The target is a mobile element protein from Methanosarcinaceae.

Target sequence: MDDSKEYQLYLEALDEENSAWKRRTAVKRLSEFKTEESLYYLNELIVDRYCIVPDWLKTIAREYYVCLCLEFL

Starting nanobody, numbered sequentially along the chain: QVQLVESGGGSVQAGGSLRLSCAASGSDFIILAMGWYRQAPGKQRELVAAIDFYGSTKYADFVKGRFTISRDNAKNTVYLQMNSLKPEDTAVYYCKALSRRIDNPGRLYYYWGQGTQVTVSS

Computed backbone of the complex, before any changes:
Amino acid sequence: MDDSKEYQLYLEALDEENSAWKRRTAVKRLSEFKTEESLYYLNELIVDRYCIVPDWLKTIAREYYVCLCLEFL
Amino acid sequence: QVQLVESGGGSVQAGGSLRLSCAASGSDFIILAMGWYRQAPGKQRELVAAIDFYGSTKYADFVKGRFTISRDNAKNTVYLQMNSLKPEDTAVYYCKALSRRIDNPGRLYYYWGQGTQVTVSS
Repeated sequence: MDDSKEYQLYLEALDEENSAWKRRTAVKRLSEFKTEESLYYLNELIVDRYCIVPDWLKTIAREYYVCLCLEFL
Repeated sequence: QVQLVESGGGSVQAGGSLRLSCAASGSDFIILAMGWYRQAPGKQRELVAAIDFYGSTKYADFVKGRFTISRDNAKNTVYLQMNSLKPEDTAVYYCKALSRRIDNPGRLYYYWGQGTQVTVSS
């Protein structure tokens, strides 16, 4: 089980009981870690393997993911 | 493992154009981003342009609209269209890829091409 701060922020983003503001903020904070784990979890939100991530949140995750990928290059 | 094959380098007169290509091949990897670096004699390797899987781009300040990076995801290939070339663009141009494994997505891998020479004459 992954207990990193990145993982916790990913779970906050997935939690439909959290407000849209809290979920969006979690994605922003996830991207601000600037780690390989940040990229991994942003990508997991975009891929949405189980079809549980709303489109508005995928759009936000994609925007942060893009910026972060270019930074890592 | 990912392999990068560059092509399109050569010699051109100042003001001319060249188009570089970099094809990525491999299995069990997703290419997250690709880009071009260049290294002139006696200088450090520097970023020229980069593009990610979704098409977002980044350019070095010295490019200033003269170069365009693009991608063909079906072929895992990126292109660098270089216009209005100047003698100071003379360098070896290297393709770089950022990737991750499909079966271990928590780890990033970086790959470089062997480089292609671009020479711009006055």

All structures and binding changes described here are a model's predictions for each variant, not measurements.

## Position 106

What does p.Gly106Arg, in the binder's CDR3, do to binding? It strengthens predicted binding.

Glycine has no side chain and only grazes target Glu36 and Tyr40. Arginine forms salt bridges with target Asp2 and Glu37, lies against Tyr40 and hydrogen-bonds to Tyr41. Its long, positively charged side chain appears well matched to this acidic and aromatic patch. Binder Asp52 also gains contact with target Leu70. This variant becomes the working design.

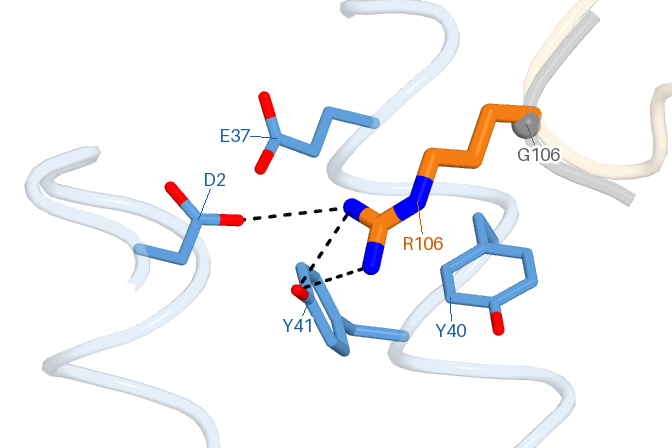
The p.Gly106Arg mutation, with the old residue in gray, the new side chain in orange and target Asp2, Glu37, Tyr40 and Tyr41 in blue. Here and below, any dashes link polar atoms that lie close in one sampled model; only those that persist from model to model count as bonds in the text.

## Position 53

True or false: p.Phe53Pro, in CDR2, would boost affinity for the target. False; predicted affinity stays about level.

Neither phenylalanine nor proline keeps a consistent contact with the target here, so there is no direct interaction to gain or lose. The neighboring binder residue, Asp52, loses its contact with target Leu70 at no evident cost. The working design keeps Phe53.

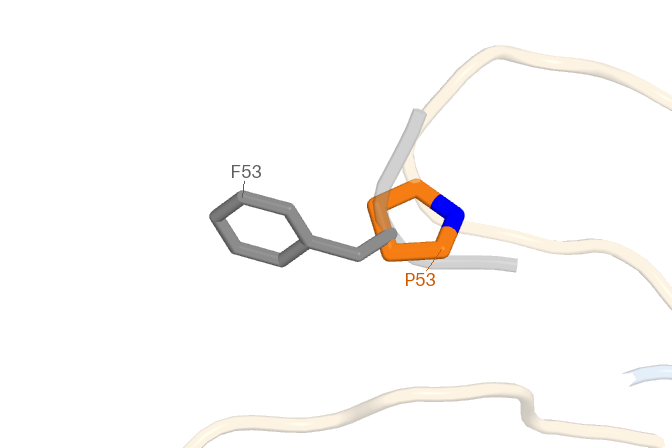
The p.Phe53Pro mutation, with no target residue near enough to draw.

## Positions 52 and 100

If p.Asp52Ala in CDR2 and p.Arg100Lys in CDR3 were the only differences from the working design, would binding remain the same? No, it is predicted to increase.

Binder Asp52 rests against target Val66 and Leu70, while alanine touches only Leu70. At position 100, arginine and lysine both just brush target Asn43. Removing a charge from a hydrophobic surface may help, but the mutations arrive together, so neither can take the credit alone. Both are carried forward.

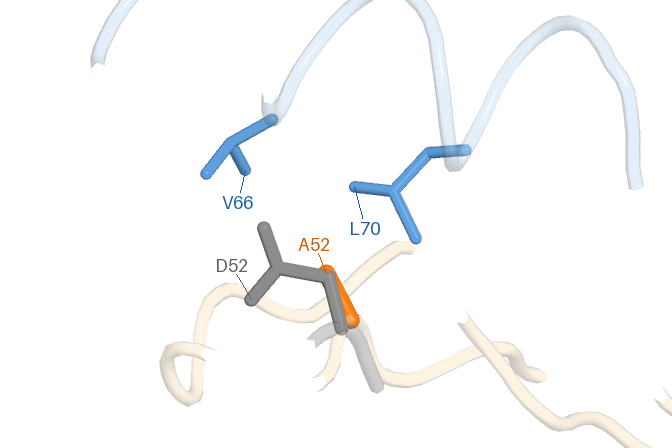
The p.Asp52Ala mutation beside target Val66 and Leu70.

## Glycine at 106

How does binding shift, if at all, with the reversion p.Arg106Gly? The prediction shifts downward.

The salt bridges to target Asp2 and Glu37 disappear, along with the hydrogen bond to Tyr41, leaving only glancing contact with Glu36 and Tyr40. Binder Leu98 gains packing against target Phe72, which apparently cannot compensate. Arg106 stays.

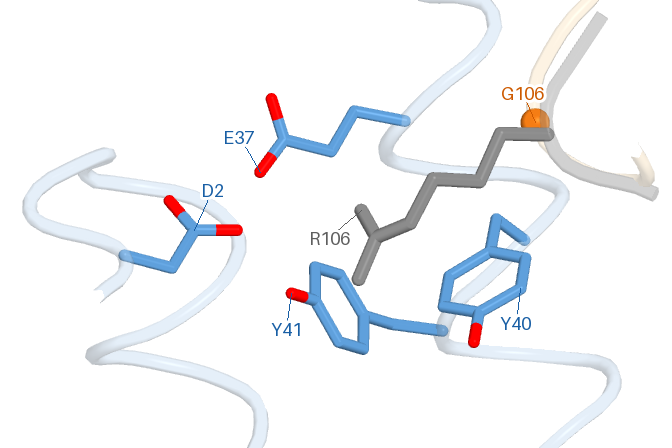
The p.Arg106Gly mutation with target Asp2, Glu37, Tyr40 and Tyr41.

## Positions 33 and 98

Do p.Ala33Trp in CDR1 and p.Leu98Tyr in CDR3 give the target a stronger partner than the working design? No, a far weaker one is predicted.

Binder Ala33 sits against target Cys69 and Leu73, and binder Leu98 also meets Cys69. With both enlarged, the binder cannot be placed reliably, so there are no new contacts to interpret. Crowding is a reasonable guess, though either mutation or both could be responsible. Neither is kept.

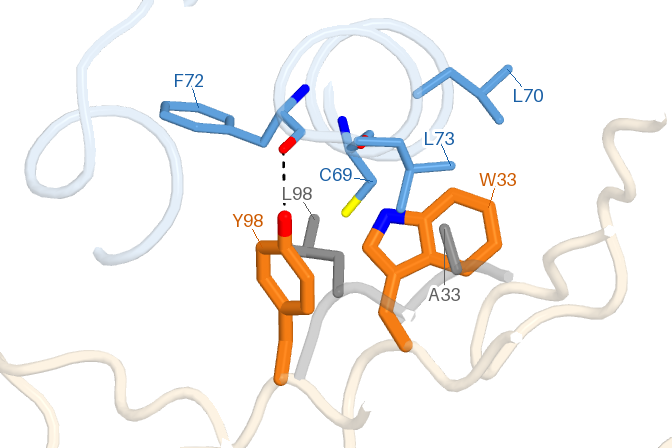
The p.Ala33Trp and p.Leu98Tyr mutations with target Cys69, Leu70, Phe72 and Leu73.

## Position 105

What does p.Pro105Glu, in CDR3, do to binding? Nothing notable; modelled binding holds steady.

Both residues lie against target Tyr40. Glutamate adds a salt bridge to target Arg49 but also brings its negative charge close to target Glu44, so attraction and repulsion may cancel. The working design retains Pro105.

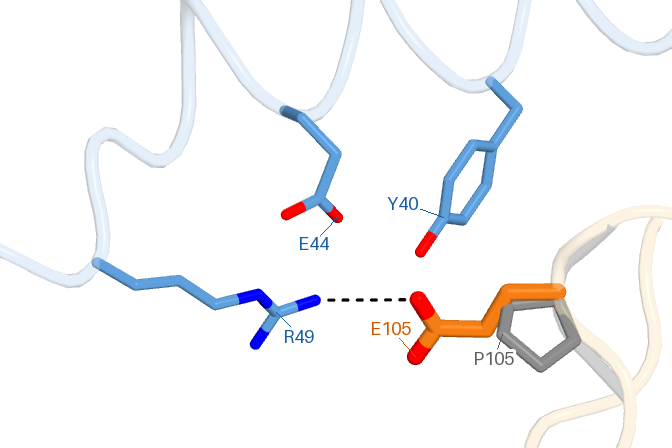
The p.Pro105Glu mutation among target Tyr40, Glu44 and Arg49.

## Position 32

True or false: p.Leu32Phe, in CDR1, would boost affinity. False; predicted affinity drops sharply.

Leucine lightly touches target Leu39, Tyr65 and Cys69, whereas phenylalanine settles against Tyr65. These contacts do not explain so large a loss. The rigid ring might disturb how the nearby loops sit, but that is conjecture. Leu32 stays.

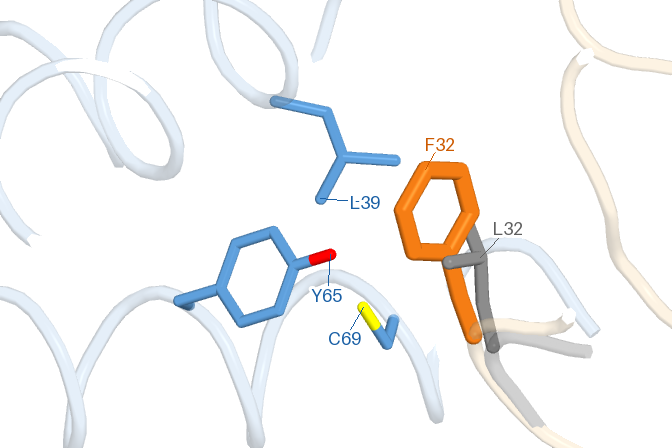
The p.Leu32Phe mutation with target Leu39, Tyr65 and Cys69.

## Serine at 106

If p.Arg106Ser were the only difference from the working design, would binding remain the same? No, it is expected to decrease.

Serine preserves contact with target Tyr40 but loses the salt bridges to Asp2 and Glu37 and the hydrogen bond to Tyr41. Touching the ring is apparently not enough without arginine's reach and charge. The mutation is set aside.

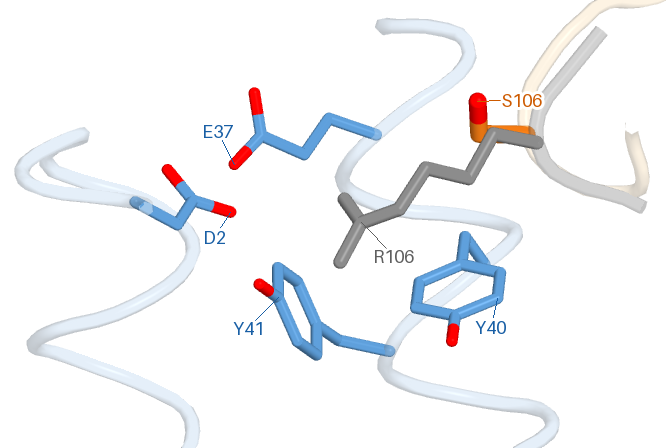
The p.Arg106Ser mutation near target Asp2, Glu37, Tyr40 and Tyr41.

## Glutamate at 106

Which way does binding shift, if at all, with p.Arg106Glu? Computed binding shifts downward.

Glutamate lies against target Met1 and Tyr40, but it cannot pair with the acidic Asp2 and Glu37 as arginine does, and the bond to Tyr41 is gone. Binder Leu108 also loses its backbone hydrogen bond to target Glu36. Negative charge seems poorly suited to this patch, and Arg106 remains.

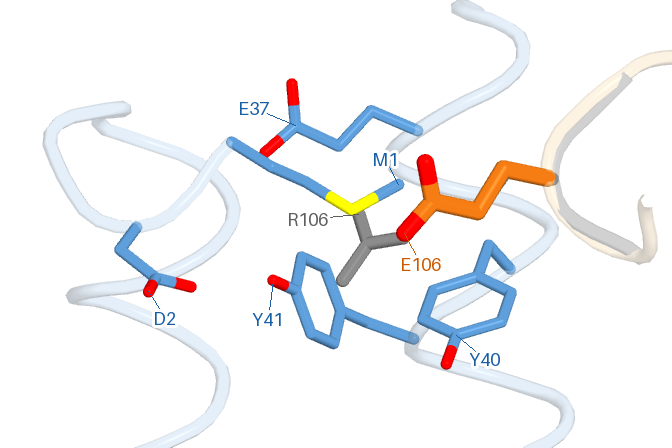
The p.Arg106Glu mutation with target Met1, Asp2, Glu37, Tyr40 and Tyr41.

## Positions 100 and 106

Would p.Lys100His with p.Arg106His make a stronger partner than the working design? No, the model predicts a weaker one.

Binder His100 gives up lysine's faint contact with target Asn43. Binder His106, shorter than arginine and usually neutral, keeps only the packing against target Tyr40. The backbone bond from binder Leu108 to target Glu36 also disappears. The result resembles the other replacements of Arg106, although position 100 may contribute. Both mutations are dropped.

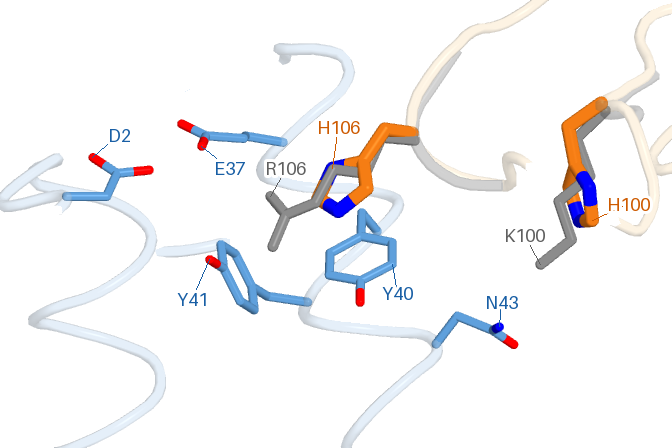
The p.Arg106His and p.Lys100His mutations with target Asp2, Glu37, Tyr40, Tyr41 and Asn43.

## Position 107

What does p.Arg107His, in CDR3, do to binding? Nothing notable; predicted binding is about the same.

Arginine only skims target Glu36 in this working design, while histidine rests against it and forms a hydrogen bond. The closer contact brings no clear benefit, perhaps because it merely replaces bonds to water. Arg107 is retained.

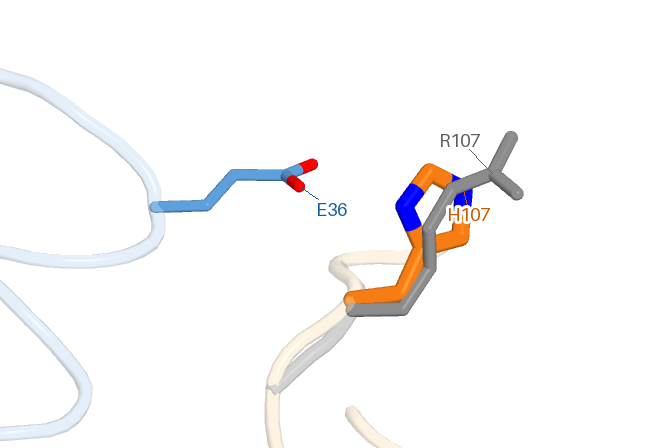
The p.Arg107His mutation beside target Glu36.

## Positions 32 and 108

True or false: p.Leu32Val in CDR1 with p.Leu108Met in CDR3 would raise affinity. False; modelled affinity goes down.

Valine trades leucine's light contacts with target Leu39, Tyr65 and Cys69 for firmer packing against Cys69. Binder Met108 keeps the backbone bond to target Glu36 and the packing against Glu36 and Leu39, but loses Phe72. That lost hydrophobic contact may matter, though this variant cannot separate the mutations. Both leucines stay.

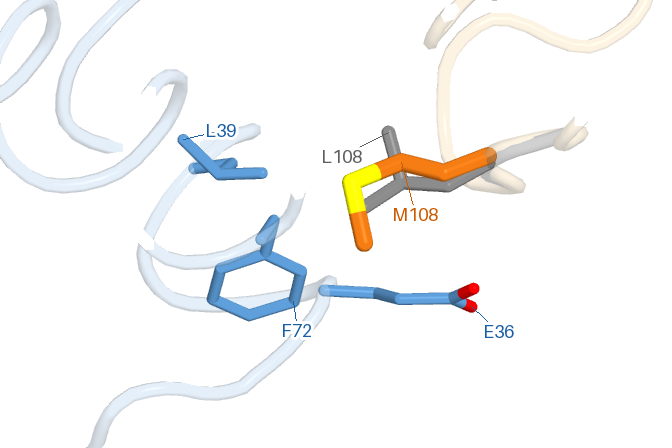
The p.Leu108Met mutation with target Glu36, Leu39 and Phe72.

## Glycine at 100

If p.Lys100Gly were the only change to the working design, would binding remain the same? No, it is predicted to decrease.

Lysine makes only marginal contact with target Asn43, and glycine makes none that persists, so the contacts explain little. Glycine's flexibility may loosen CDR3 and make its bound shape costlier to adopt. Lys100 is kept.

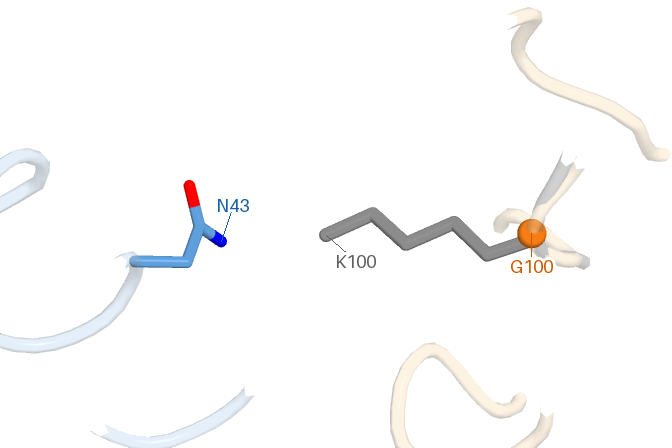
The p.Lys100Gly mutation near target Asn43.

## Position 53 revisited

How does binding shift, if at all, when p.Phe53Pro is made in the current working design? Predicted binding shifts upward.

Phenylalanine still has no lasting contact, but proline now nestles against target Tyr65 and Cys69, while binder Tyr54 gives up its packing against target Tyr65 and Val66. Proline's compact ring may reseat CDR2 on the helix. Since the earlier, neutral test, the binder has acquired Ala52 and Lys100, so the benefit appears to depend on one or both. Pro53 is carried forward.

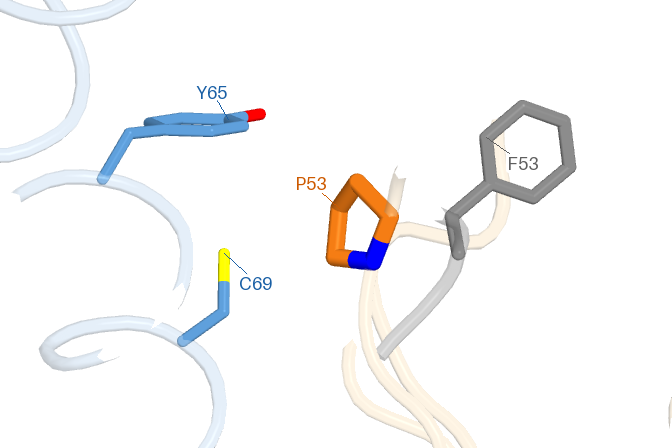
The p.Phe53Pro mutation beside target Tyr65 and Cys69.

## Position 108

Does p.Leu108Arg give the target a stronger partner than the working design? No, a weaker one, by the model's prediction.

Arginine preserves leucine's backbone bond to target Glu36 and its packing against Glu36, Leu39 and Phe72, and it adds a salt bridge to Glu36. Binder Lys100 also gains contact with target Leu39. However, binder Arg107 loses the salt bridge it now makes with that same glutamate. The variant may simply exchange bridges while putting a charge beside hydrophobic residues. Leu108 stays.

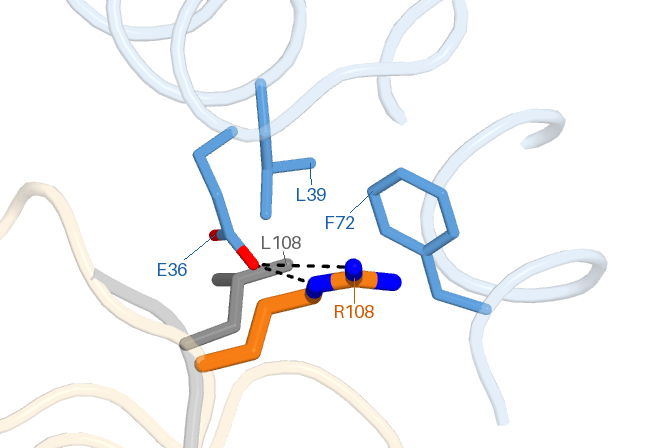
The p.Leu108Arg mutation with target Glu36, Leu39 and Phe72.

## Position 110

What does p.Tyr110Thr, in CDR3, do to binding? It strengthens computed binding.

Tyrosine lies against target Phe72 and hydrogen-bonds to its backbone, whereas threonine hardly reaches it. The contacts therefore do not account for the gain. A smaller, beta-branched residue might suit the local backbone or relieve strain. Thr110 joins the working design.

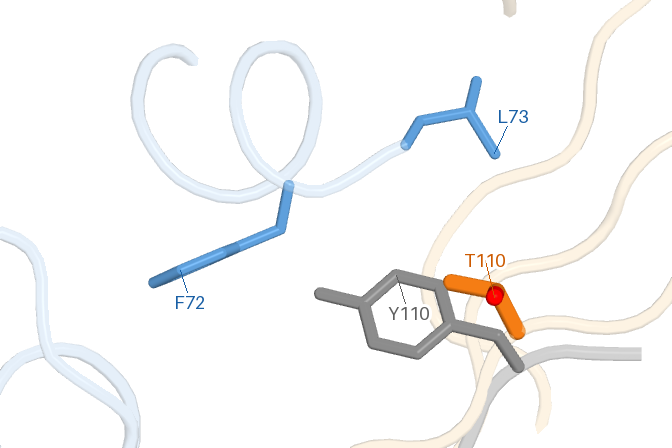
The p.Tyr110Thr mutation near target Phe72 and Leu73.

## Position 102

True or false: p.Ile102Val, in CDR3, would boost affinity. False; expected affinity stays level.

Neither residue engages the target consistently, and trimming a carbon from such a side chain probably changes little. The working design keeps Ile102.

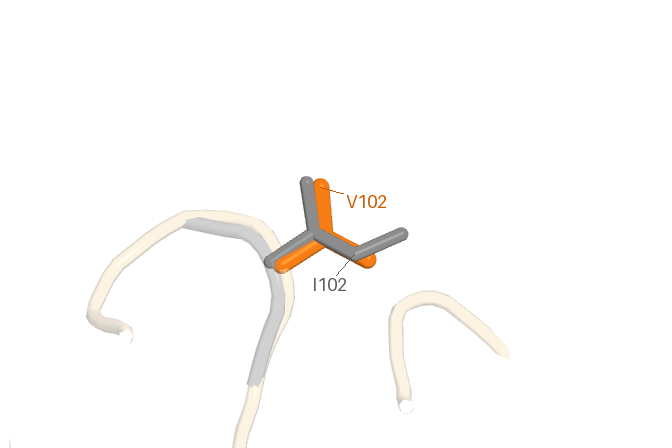
The p.Ile102Val mutation, with no target residue close enough to show.

## Position 56

If p.Ser56Val, in CDR2, were the only difference from the working design, would binding remain the same? Yes, it is predicted to stay about the same.

Serine grazes target Val66. Valine sits firmly against it, and binder Tyr54 regains contact there too. The hydrophobic pairing looks suitable, yet the added packing yields no clear gain, for reasons the contacts do not reveal. Ser56 remains.

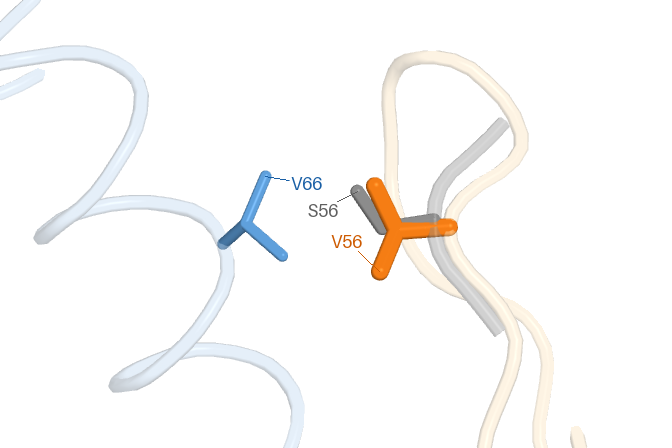
The p.Ser56Val mutation beside target Val66.

## Position 28

How does binding shift, if at all, with p.Asp28Gly in CDR1? The prediction shows no appreciable shift.

Neither residue has a stable contact with the target. Binder Arg106 loses its salt bridge to target Asp2, which suggests that this bridge is dispensable while the arginine's other interactions persist. The mutation is not kept.

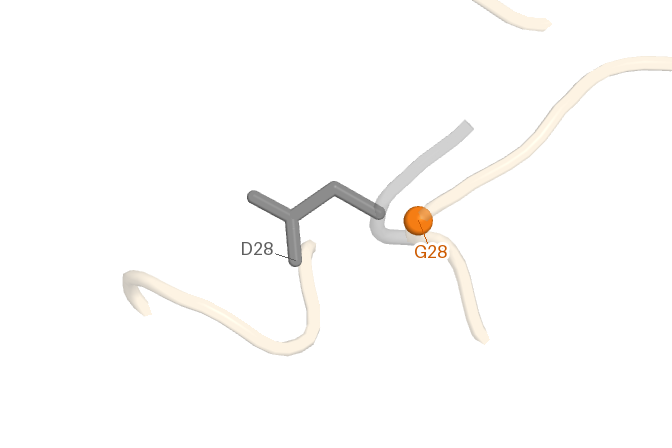
The p.Asp28Gly mutation, with no target residue near enough to appear.

## What the target favors

The best design carries p.Asp52Ala, p.Phe53Pro, p.Arg100Lys, p.Gly106Arg and p.Tyr110Thr. Its predicted binding is far better than the starting nanobody's, and its interface is modelled with confidence.

Final sequence: QVQLVESGGGSVQAGGSLRLSCAASGSDFIILAMGWYRQAPGKQRELVAAIAPYGSTKYADFVKGRFTISRDNAKNTVYLQMNSLKPEDTAVYYCKALSKRIDNPRRLYTYWGQGTQVTVSS

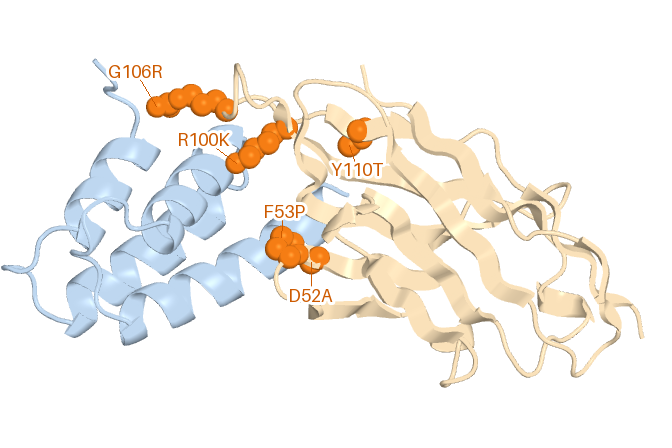
The whole final complex, with the target in pale blue, the binder in pale orange and side chains that differ from the start as orange spheres.

The predictions favor a long, positive side chain at the target's acidic and aromatic patch. Binder Arg106 engages target Asp2, Glu37, Tyr40 and Tyr41, and every variant that replaces it fares worse. Beside it, binder Arg107 pairs with target Glu36, while binder Leu108 bonds to that glutamate through its backbone and offers a nonpolar side chain to target Leu39 and Phe72.

Along the target's C-terminal helix and tail, the predictions favor small or aliphatic residues. Binder Ala33 meets target Leu73, Ala52 meets target Leu70, Pro53 meets target Tyr65 and Cys69, and Leu98 meets target Cys69, Phe72 and Leu73. Proline's benefit appears only with Ala52 and Lys100 in place, and threonine is preferred to tyrosine at binder position 110. Binder Tyr37 and Lys96 hydrogen-bond to the backbone of target Leu73, and binder Tyr54 rests against target Arg62, though no variant tests these positions.

The predictions argue most strongly against aromatic bulk at binder position 32, or at 33 and 98 together. They also disfavor glycine at 100, arginine at 108 and the pairing of Val32 with Met108. Extra contacts at 56, 105 and 107 bring no clear predicted gain.